The binder covered a mostly helical face of a carrier domain-containing protein from Streptomyces, where exposed hydrophobic side chains lay among polar and charged ones. The binder was a nanobody, numbered here sequentially along its chain rather than by an antibody scheme.

Target: MEYLGATVEELRELPPHEFRKAVEALVAQEFRTALYMTEDEELPLDVGFFDLGLTSLRLSDIKQVLETRLQQEIDIAVLFRRPTVGQLIDYLSGE

Starting design: QVQLQESGGGLVQAGGSLRLSCAASRSISSFILINWYRQPPGMQRELVATIMREDITYYADSVKGRFTISRDRARNTVYLQMNSLKPEDTGVYYCNALRDNGETGTVDDYWGQGTQVTVSS

A model of the two together, with the target as the first chain:
């Protein structure tokens, strides 16, 4: 919650474990939005993106939003090499 | 096992054009993504263009409007048409393909050997 309104500068000042929590919140928000889920619904972290019902076009849209919020370029192929939400969070928070 | 072979690299004057080819040893319809990457001298490898199984394409900002990725399924070949080349486009260009292997959380990831592109001023 508190991380969703933070600027990238504020995110970059966080300790590593807090930065990971911020990345988790941001990624989860975008995937819940794309899947039409509420905050009360549990987002599966270990299910493949296409098994969740996402399309390649929707994943490209999510990539663009995350790039804007994190102010970093994300290789589109990462979404396919790391095809679950949990894997994407791992990549973005500490690689 | 899949083999990818790039060709079409070379030396070209700035403003010129090249067409790279990536021939696959298996049907390219089996790949969820096919990418072109490049590695400029002394720099990290970077994504240049992507074509998805659904024919959706993506381009790095530095090449938009100048490069076009396409494919010929009958020839099992993916192309990168590079127009209006700049010295900054110099590097080794790699073909890369991802195939769904049926397991959640994994893909098969194949790389070609690379082809050199040198753009002189």

At the start, CDR1 and CDR3 met the target's A77, F80 and R81, while CDR2 lay over its S56, L57, K63 and I76. The binder's framework Y37 hydrogen-bonded to target D75 and R81. All structures and outcomes were computed, with each mutation's effect inferred from a prediction rather than measured. Every design was made from, and compared with, the best one so far, called the working design.

## Design 1: I32->T

The binder's I32, in CDR1, rested against target F80. Carrying I32->T, the complex was predicted to be about as stable as the working design, which stayed unchanged. Threonine still touched F80, suggesting that a smaller, more polar side chain could serve at this spot.

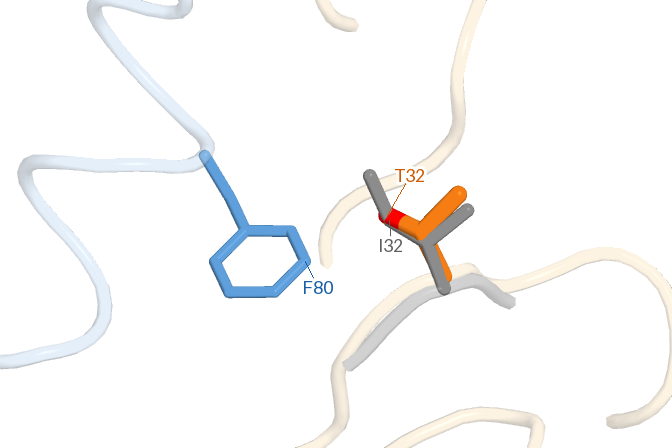
I32->T beside target F80, with the old side chain in gray, the new one in orange and the target in blue. Here and below, any dashes link polar atoms that lie close in one sampled model; the description keeps to bonds found in a majority of the models.

## Design 2: I56->L, Y58->M, D109->K

In the binder's CDR2, I56 touched target L57, and Y58 lay against target K63 and I76. D109, in CDR3, formed a salt bridge with target R81. With I56->L, Y58->M and D109->K, recognition of the target was expected to deteriorate sharply, and the set was dropped. The binder could not be placed reliably. Lysine facing R81 would turn attraction into repulsion, a plausible cause that could not be separated from the CDR2 mutations.

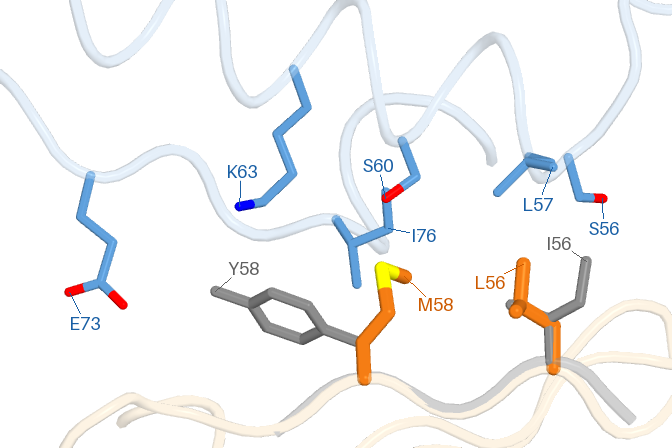
Y58->M and I56->L laid onto the earlier pose, near target L57, K63 and I76.

## Design 3: L98->G, V107->I

The binder's L98 and V107, both in CDR3, lay against target F80 and R81. When introduced together, L98->G and V107->I impaired predicted binding and were not kept. No dependable arrangement of the complex emerged. Glycine would remove a hydrophobic side chain and loosen the loop, although the bulkier isoleucine may also have contributed.

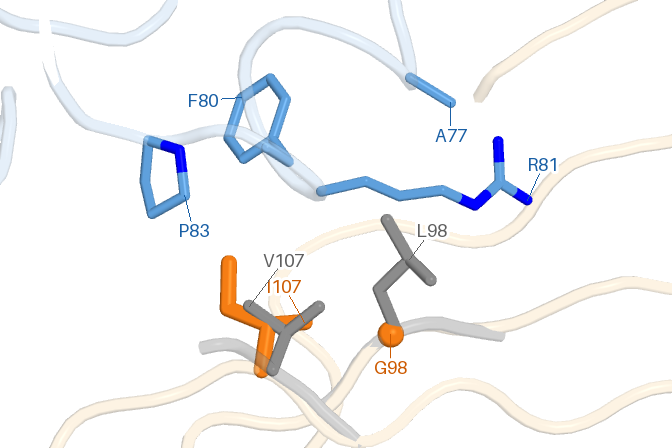
V107->I and L98->G laid onto the earlier pose, near target F80 and R81.

## Design 4: L33->Y, T104->Y, G105->R

The binder's L33, in CDR1, contacted target A77 and F80. In CDR3, T104 touched target V47, and the backbone of G105 hydrogen-bonded to target Q87. Introducing L33->Y, T104->Y and G105->R lowered the computed affinity, so the working design stood. The binding position became uncertain. Each mutation added bulk, and any of them could have crowded the interface.

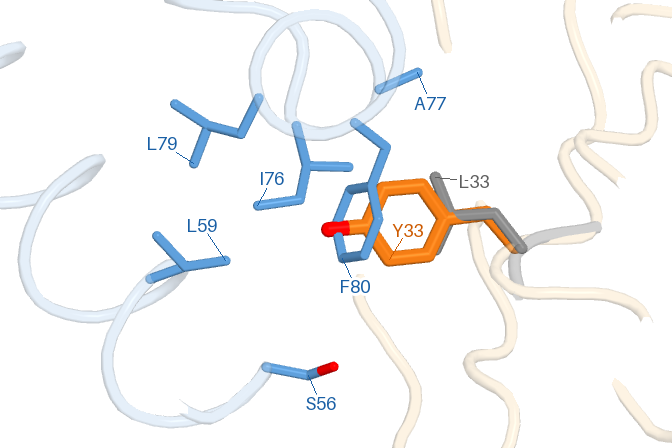
L33->Y laid onto the earlier pose, near target I76, A77 and F80.

## Design 5: L33->F

Here only the binder's L33, next to target A77 and F80, was changed. For L33->F, binding was expected to fall, and leucine was retained. The complex had no trustworthy geometry. Since phenylalanine is also hydrophobic, the likely difficulty was fitting a broad, rigid ring into this space.

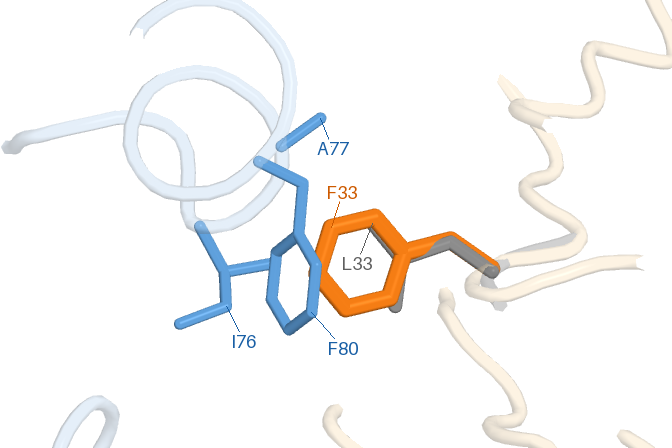
L33->F laid onto the earlier pose, near target I76, A77 and F80.

## Design 6: Y58->F, D100->S, T104->A

The binder's Y58 contacted target K63 and I76, and its T104 touched target V47. D100, in CDR3, had no lasting partner. Carrying Y58->F, D100->S and T104->A, the modelled complex appeared more stable, and this became the working design.

F58 lay against target S60 and I76, A104 grazed target D51, and S100 remained free. The binder's M52 lost target I76, while its framework D61 gained a backbone hydrogen bond to target E73, despite their like charges. Removing the tyrosine hydroxyl may have let the ring settle differently, but no single mutation could be credited.

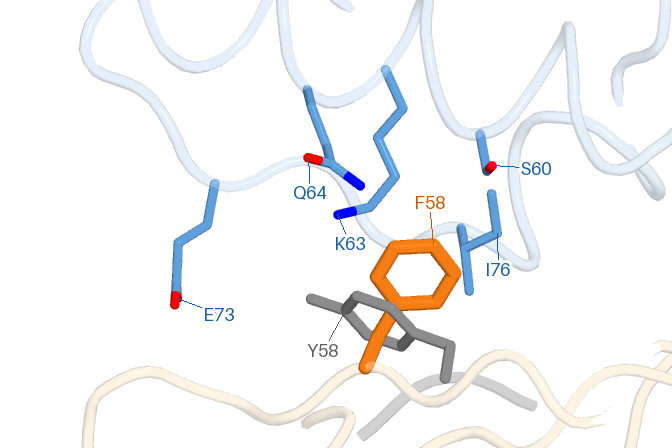
Y58->F among target S60, K63, Q64, E73 and I76.

## Design 7: G105->N

In the new working design, the binder's G105 only brushed target D51 and P83. With G105->N, recognition of the target was predicted to improve, and the mutation was carried forward.

Asparagine nestled against target G48, F50 and P83, hydrogen-bonding to D51 and to the backbone of F49 and F50. The binder's M52 also gained contact with target S60. A short amide can both donate and accept hydrogen bonds, and here it probably had the reach to satisfy polar groups that glycine left unused.

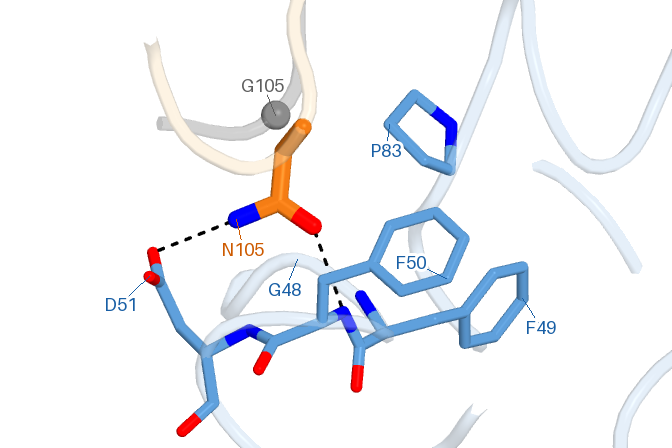
G105->N beside target G48, F49, F50, D51 and P83.

## Design 8: I32->F, E54->R, N96->T

The binder's I32 touched target F80, its CDR2 residue E54 skimmed target S56 and L57, and its CDR3 residue N96 hydrogen-bonded to target R81. When introduced together, I32->F, E54->R and N96->T severely impaired predicted binding and were discarded. The binder's placement was unresolved. Crowding at F80, the charge reversal or loss of the bond to R81 could each have been responsible.

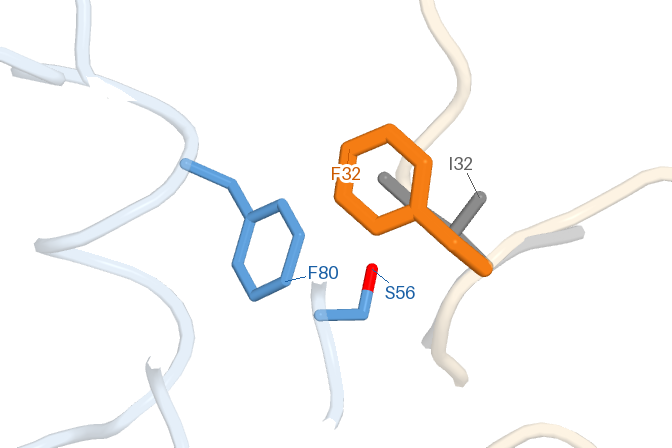
I32->F laid onto the earlier pose, near target S56 and F80.

## Design 9: L33->I

By now the binder's L33 touched target I76 as well as A77 and F80. Introducing L33->I greatly lowered the predicted affinity, so leucine stayed.

Isoleucine kept A77 and F80 but lost I76. CDR2 contacts also shifted: binder M52 traded target S60 for F80, binder I56 lost target L57, and binder F58 lost target K63. Branching closer to the backbone may have altered how the binder sat, at least in this sequence background.

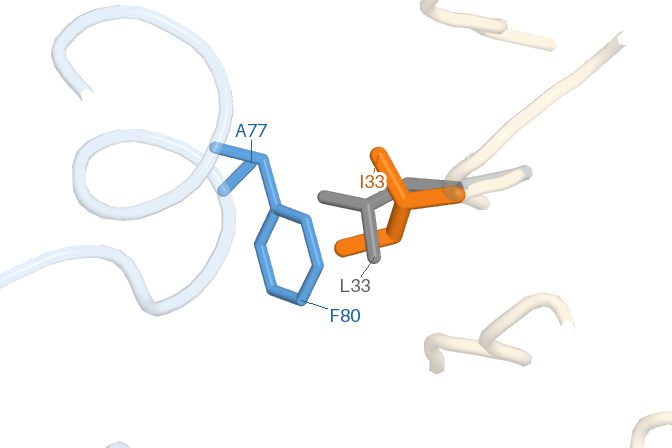
L33->I near target A77 and F80, with the old binder laid onto the new pose.

## Design 10: L98->K, N101->D

In CDR3, the binder's L98 lay against target A77 and R81, while N101 made no consistent contact. For L98->K with N101->D, binding was expected to fall steeply, and neither was kept. No reliable complex was obtained. A positive charge beside R81 was the more obvious suspect, though lysine was not tested alone.

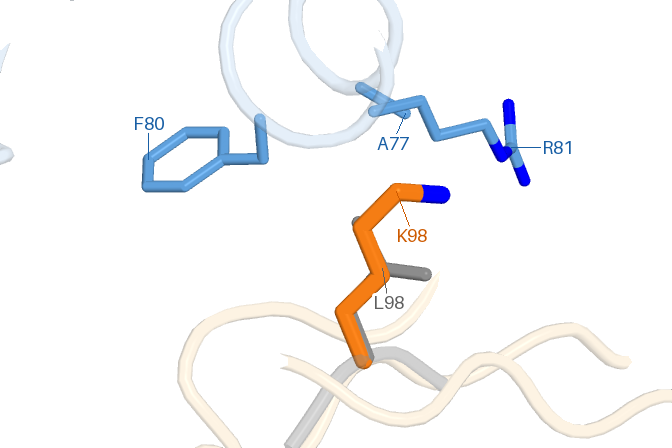
L98->K laid onto the earlier pose, near target A77, F80 and R81.

## Design 11: L33->Y, E54->H, N105->Q

The binder's L33 contacted target I76, A77 and F80, and its E54 grazed target S56 and L57. Its N105 hydrogen-bonded to target F49, F50 and D51. Carrying L33->Y, E54->H and N105->Q, the modelled complex appeared far less stable, and the set was rejected. Its geometry was too uncertain to read. Tyrosine brought a ring back to position 33 and glutamine would extend the amide's reach, so either could have spoiled a close fit.

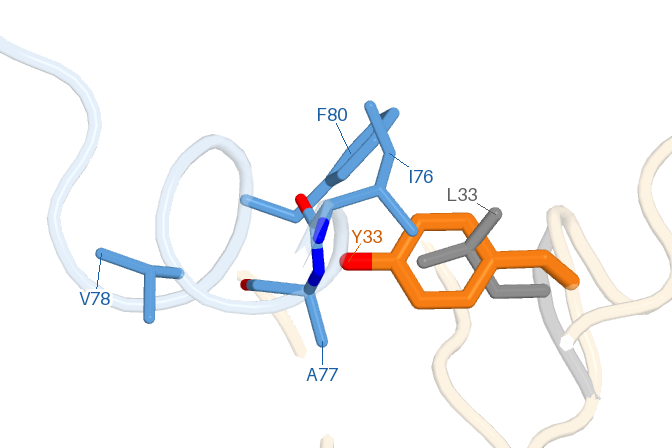
L33->Y laid onto the earlier pose, near target I76, A77, V78 and F80.

## Design 12: I32->L, N35->T

In CDR1, the binder's I32 rested on target F80, and N35 made marginal contact with target A77. With I32->L and N35->T, recognition of the target was expected to improve, and both entered the working design. L32 still met F80 and T35 still only brushed A77, so the contacts did not explain the gain or show which mutation supplied it.

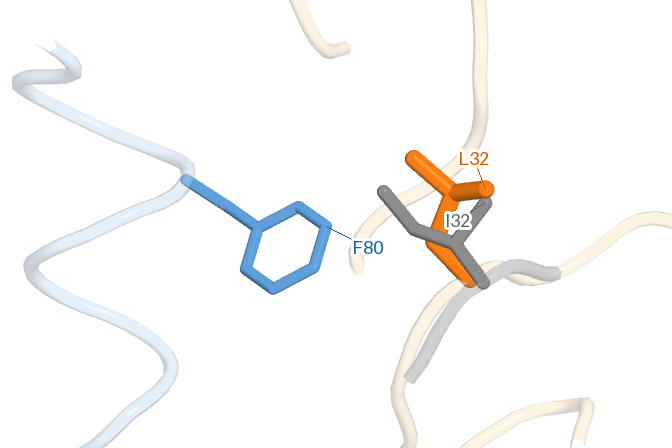
I32->L beside target F80.

## Design 13: L33->F

The binder's L33, now next to L32, still lay against target I76, A77 and F80. When introduced into this binder, L33->F strongly impaired predicted binding and was dropped. Once more the binder could not be positioned with confidence, supporting the inference that this site had too little room for a ring.

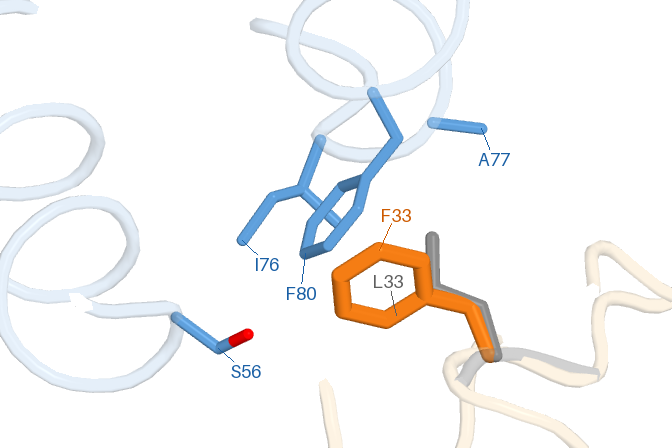
L33->F laid onto the earlier pose, near target S56, I76, A77 and F80.

## Design 14: T57->I

The binder's T57, in CDR2, had no regular contact with the target. Introducing T57->I left the computed affinity about the same, and the mutation was not adopted. Isoleucine found no partner either, so its extra hydrophobic surface presumably went unused.

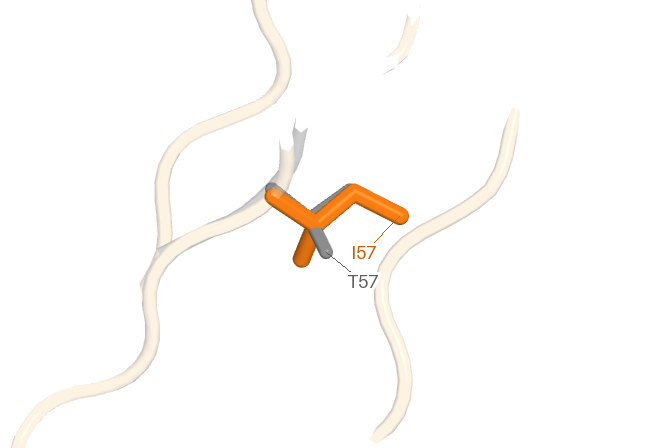
T57->I, with no target residue close enough to be drawn.

## Design 15: F58->D, N96->D

The binder's F58 now spanned target S60, K63, Q64 and I76, and its N96 hydrogen-bonded to target R81. For F58->D with N96->D, binding was expected to fall sharply, and the working design was retained.

Both aspartates formed salt bridges, D58 with target K63 and D96 with target R81, and binder E54 gained a hydrogen bond to target S56. However, the ring's broad contact was gone, binder M52 lost target S56 and S60, and binder N105 lost target G48. Charged groups are costly to strip of water, and the new pairs apparently could not repay that cost and the lost packing.

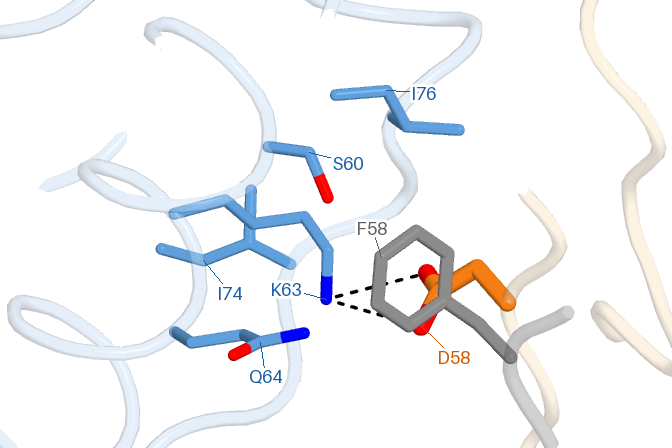
F58->D among target S60, K63, Q64 and I76.

## Design 16: L33->I, D55->G

The binder's L33 touched target I76, A77 and F80, while D55, in CDR2, had no stable contact. Carrying L33->I and D55->G, the complex was predicted to be about as stable as the working design, which was left as it was.

G55 stayed clear of the target, and this time I33 kept I76 along with A77 and F80. The contrast with design 9 suggested that tolerance of isoleucine depended on its surroundings, whether through D55->G or the intervening I32->L and N35->T.

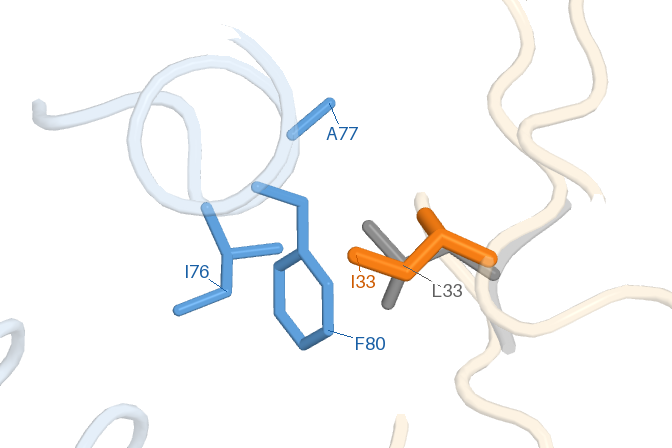
L33->I beside target I76, A77 and F80.

## Design 17: I34->M, T106->G

Neither the binder's I34, in CDR1, nor its T106, in CDR3, engaged the target consistently. With I34->M and T106->G, predicted recognition continued essentially unaltered, and the pair was not carried forward. The new residues made no lasting contacts, which probably explained the indifference.

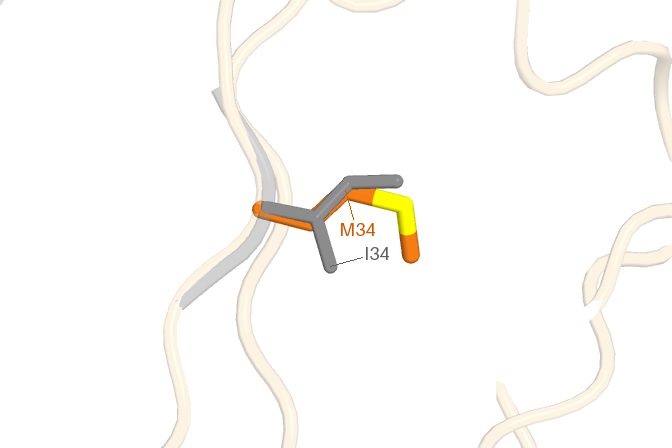
I34->M, with no target residue near enough to be drawn.

## Design 18: L33->M, M52->H, F58->S

The binder's L33 lay against target I76, A77 and F80, its M52 against target S56 and S60, and its F58 against target S60, K63, Q64 and I76. When introduced together, L33->M, M52->H and F58->S greatly impaired predicted binding and were set aside. No credible placement remained. Serine could hardly cover the surface that the ring had, but with all three hydrophobic positions altered, the cause stayed open.

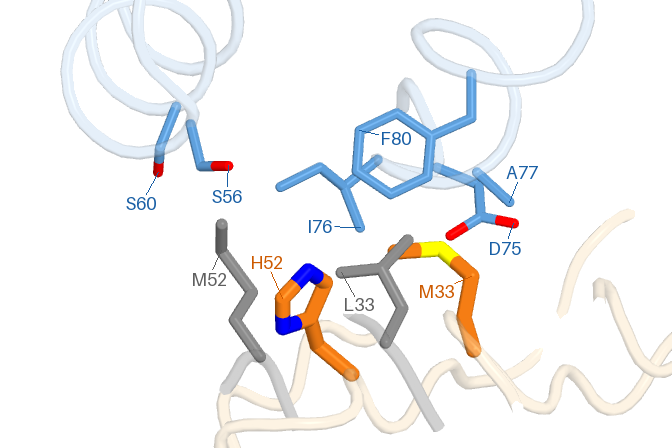
L33->M and M52->H laid onto the earlier pose, near target S56, S60, I76, A77 and F80.

## Design 19: I34->M

The binder's I34, which lacked a steady target partner, was now changed alone. Introducing I34->M kept the predicted affinity about level, and isoleucine remained. Methionine likewise made no persistent contact, consistent with a side chain facing away from the interface.

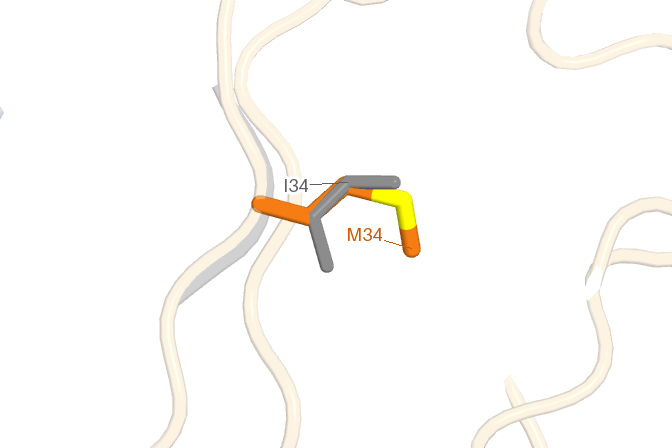
I34->M, shown without target residues because none lay close enough.

## What the predictions favored

The best design overall was design 12, carrying I32->L, N35->T, Y58->F, D100->S, T104->A and G105->N. Its predicted binding was far better than the starting design's, and its interface was modelled with confidence.

Final design: QVQLQESGGGLVQAGGSLRLSCAASRSISSFLLITWYRQPPGMQRELVATIMREDITFYADSVKGRFTISRDRARNTVYLQMNSLKPEDTGVYYCNALRSNGEANTVDDYWGQGTQVTVSS

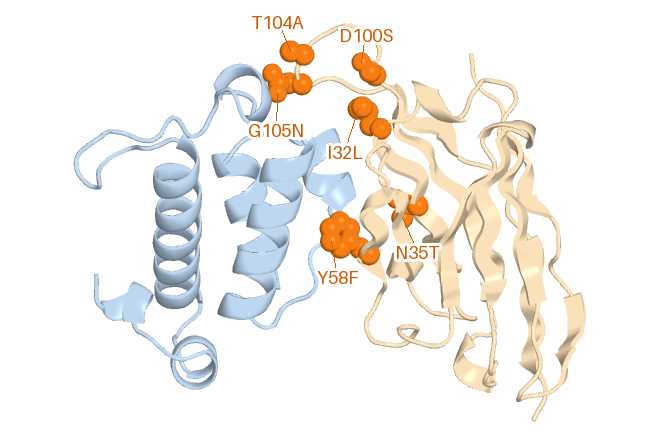
The whole final complex, with the target in pale blue, the binder in pale orange and side chains that differ from the start as orange spheres.

The predictions favored aliphatic side chains over the target's I76, A77 and F80, supplied by binder L32, L33, L98 and V107. Position 33 was demanding: leucine suited it, isoleucine was tolerated in only one background, and every design with a ring there fared worse. Alongside, binder F58 covered target S60, K63, Q64 and I76, with binder M52 on target S56 and S60.

Around this center, the favored design met polar groups with matching partners. Binder Y37, N96 and D109 engaged target R81, and Y37 also bonded to target D75. The clearest single gain came from asparagine at binder position 105, whose short amide reached target D51 and the F49 and F50 backbone.

Besides rings at binder position 33, the predictions argued against positive charge near target R81, stripping the side chain from binder position 98, and giving up the ring at binder position 58, even for a salt bridge. Those last three warnings rested on combined mutations and were less certain. Changes at binder positions 34, 57 and 106, which made no steady contact, offered no predicted benefit.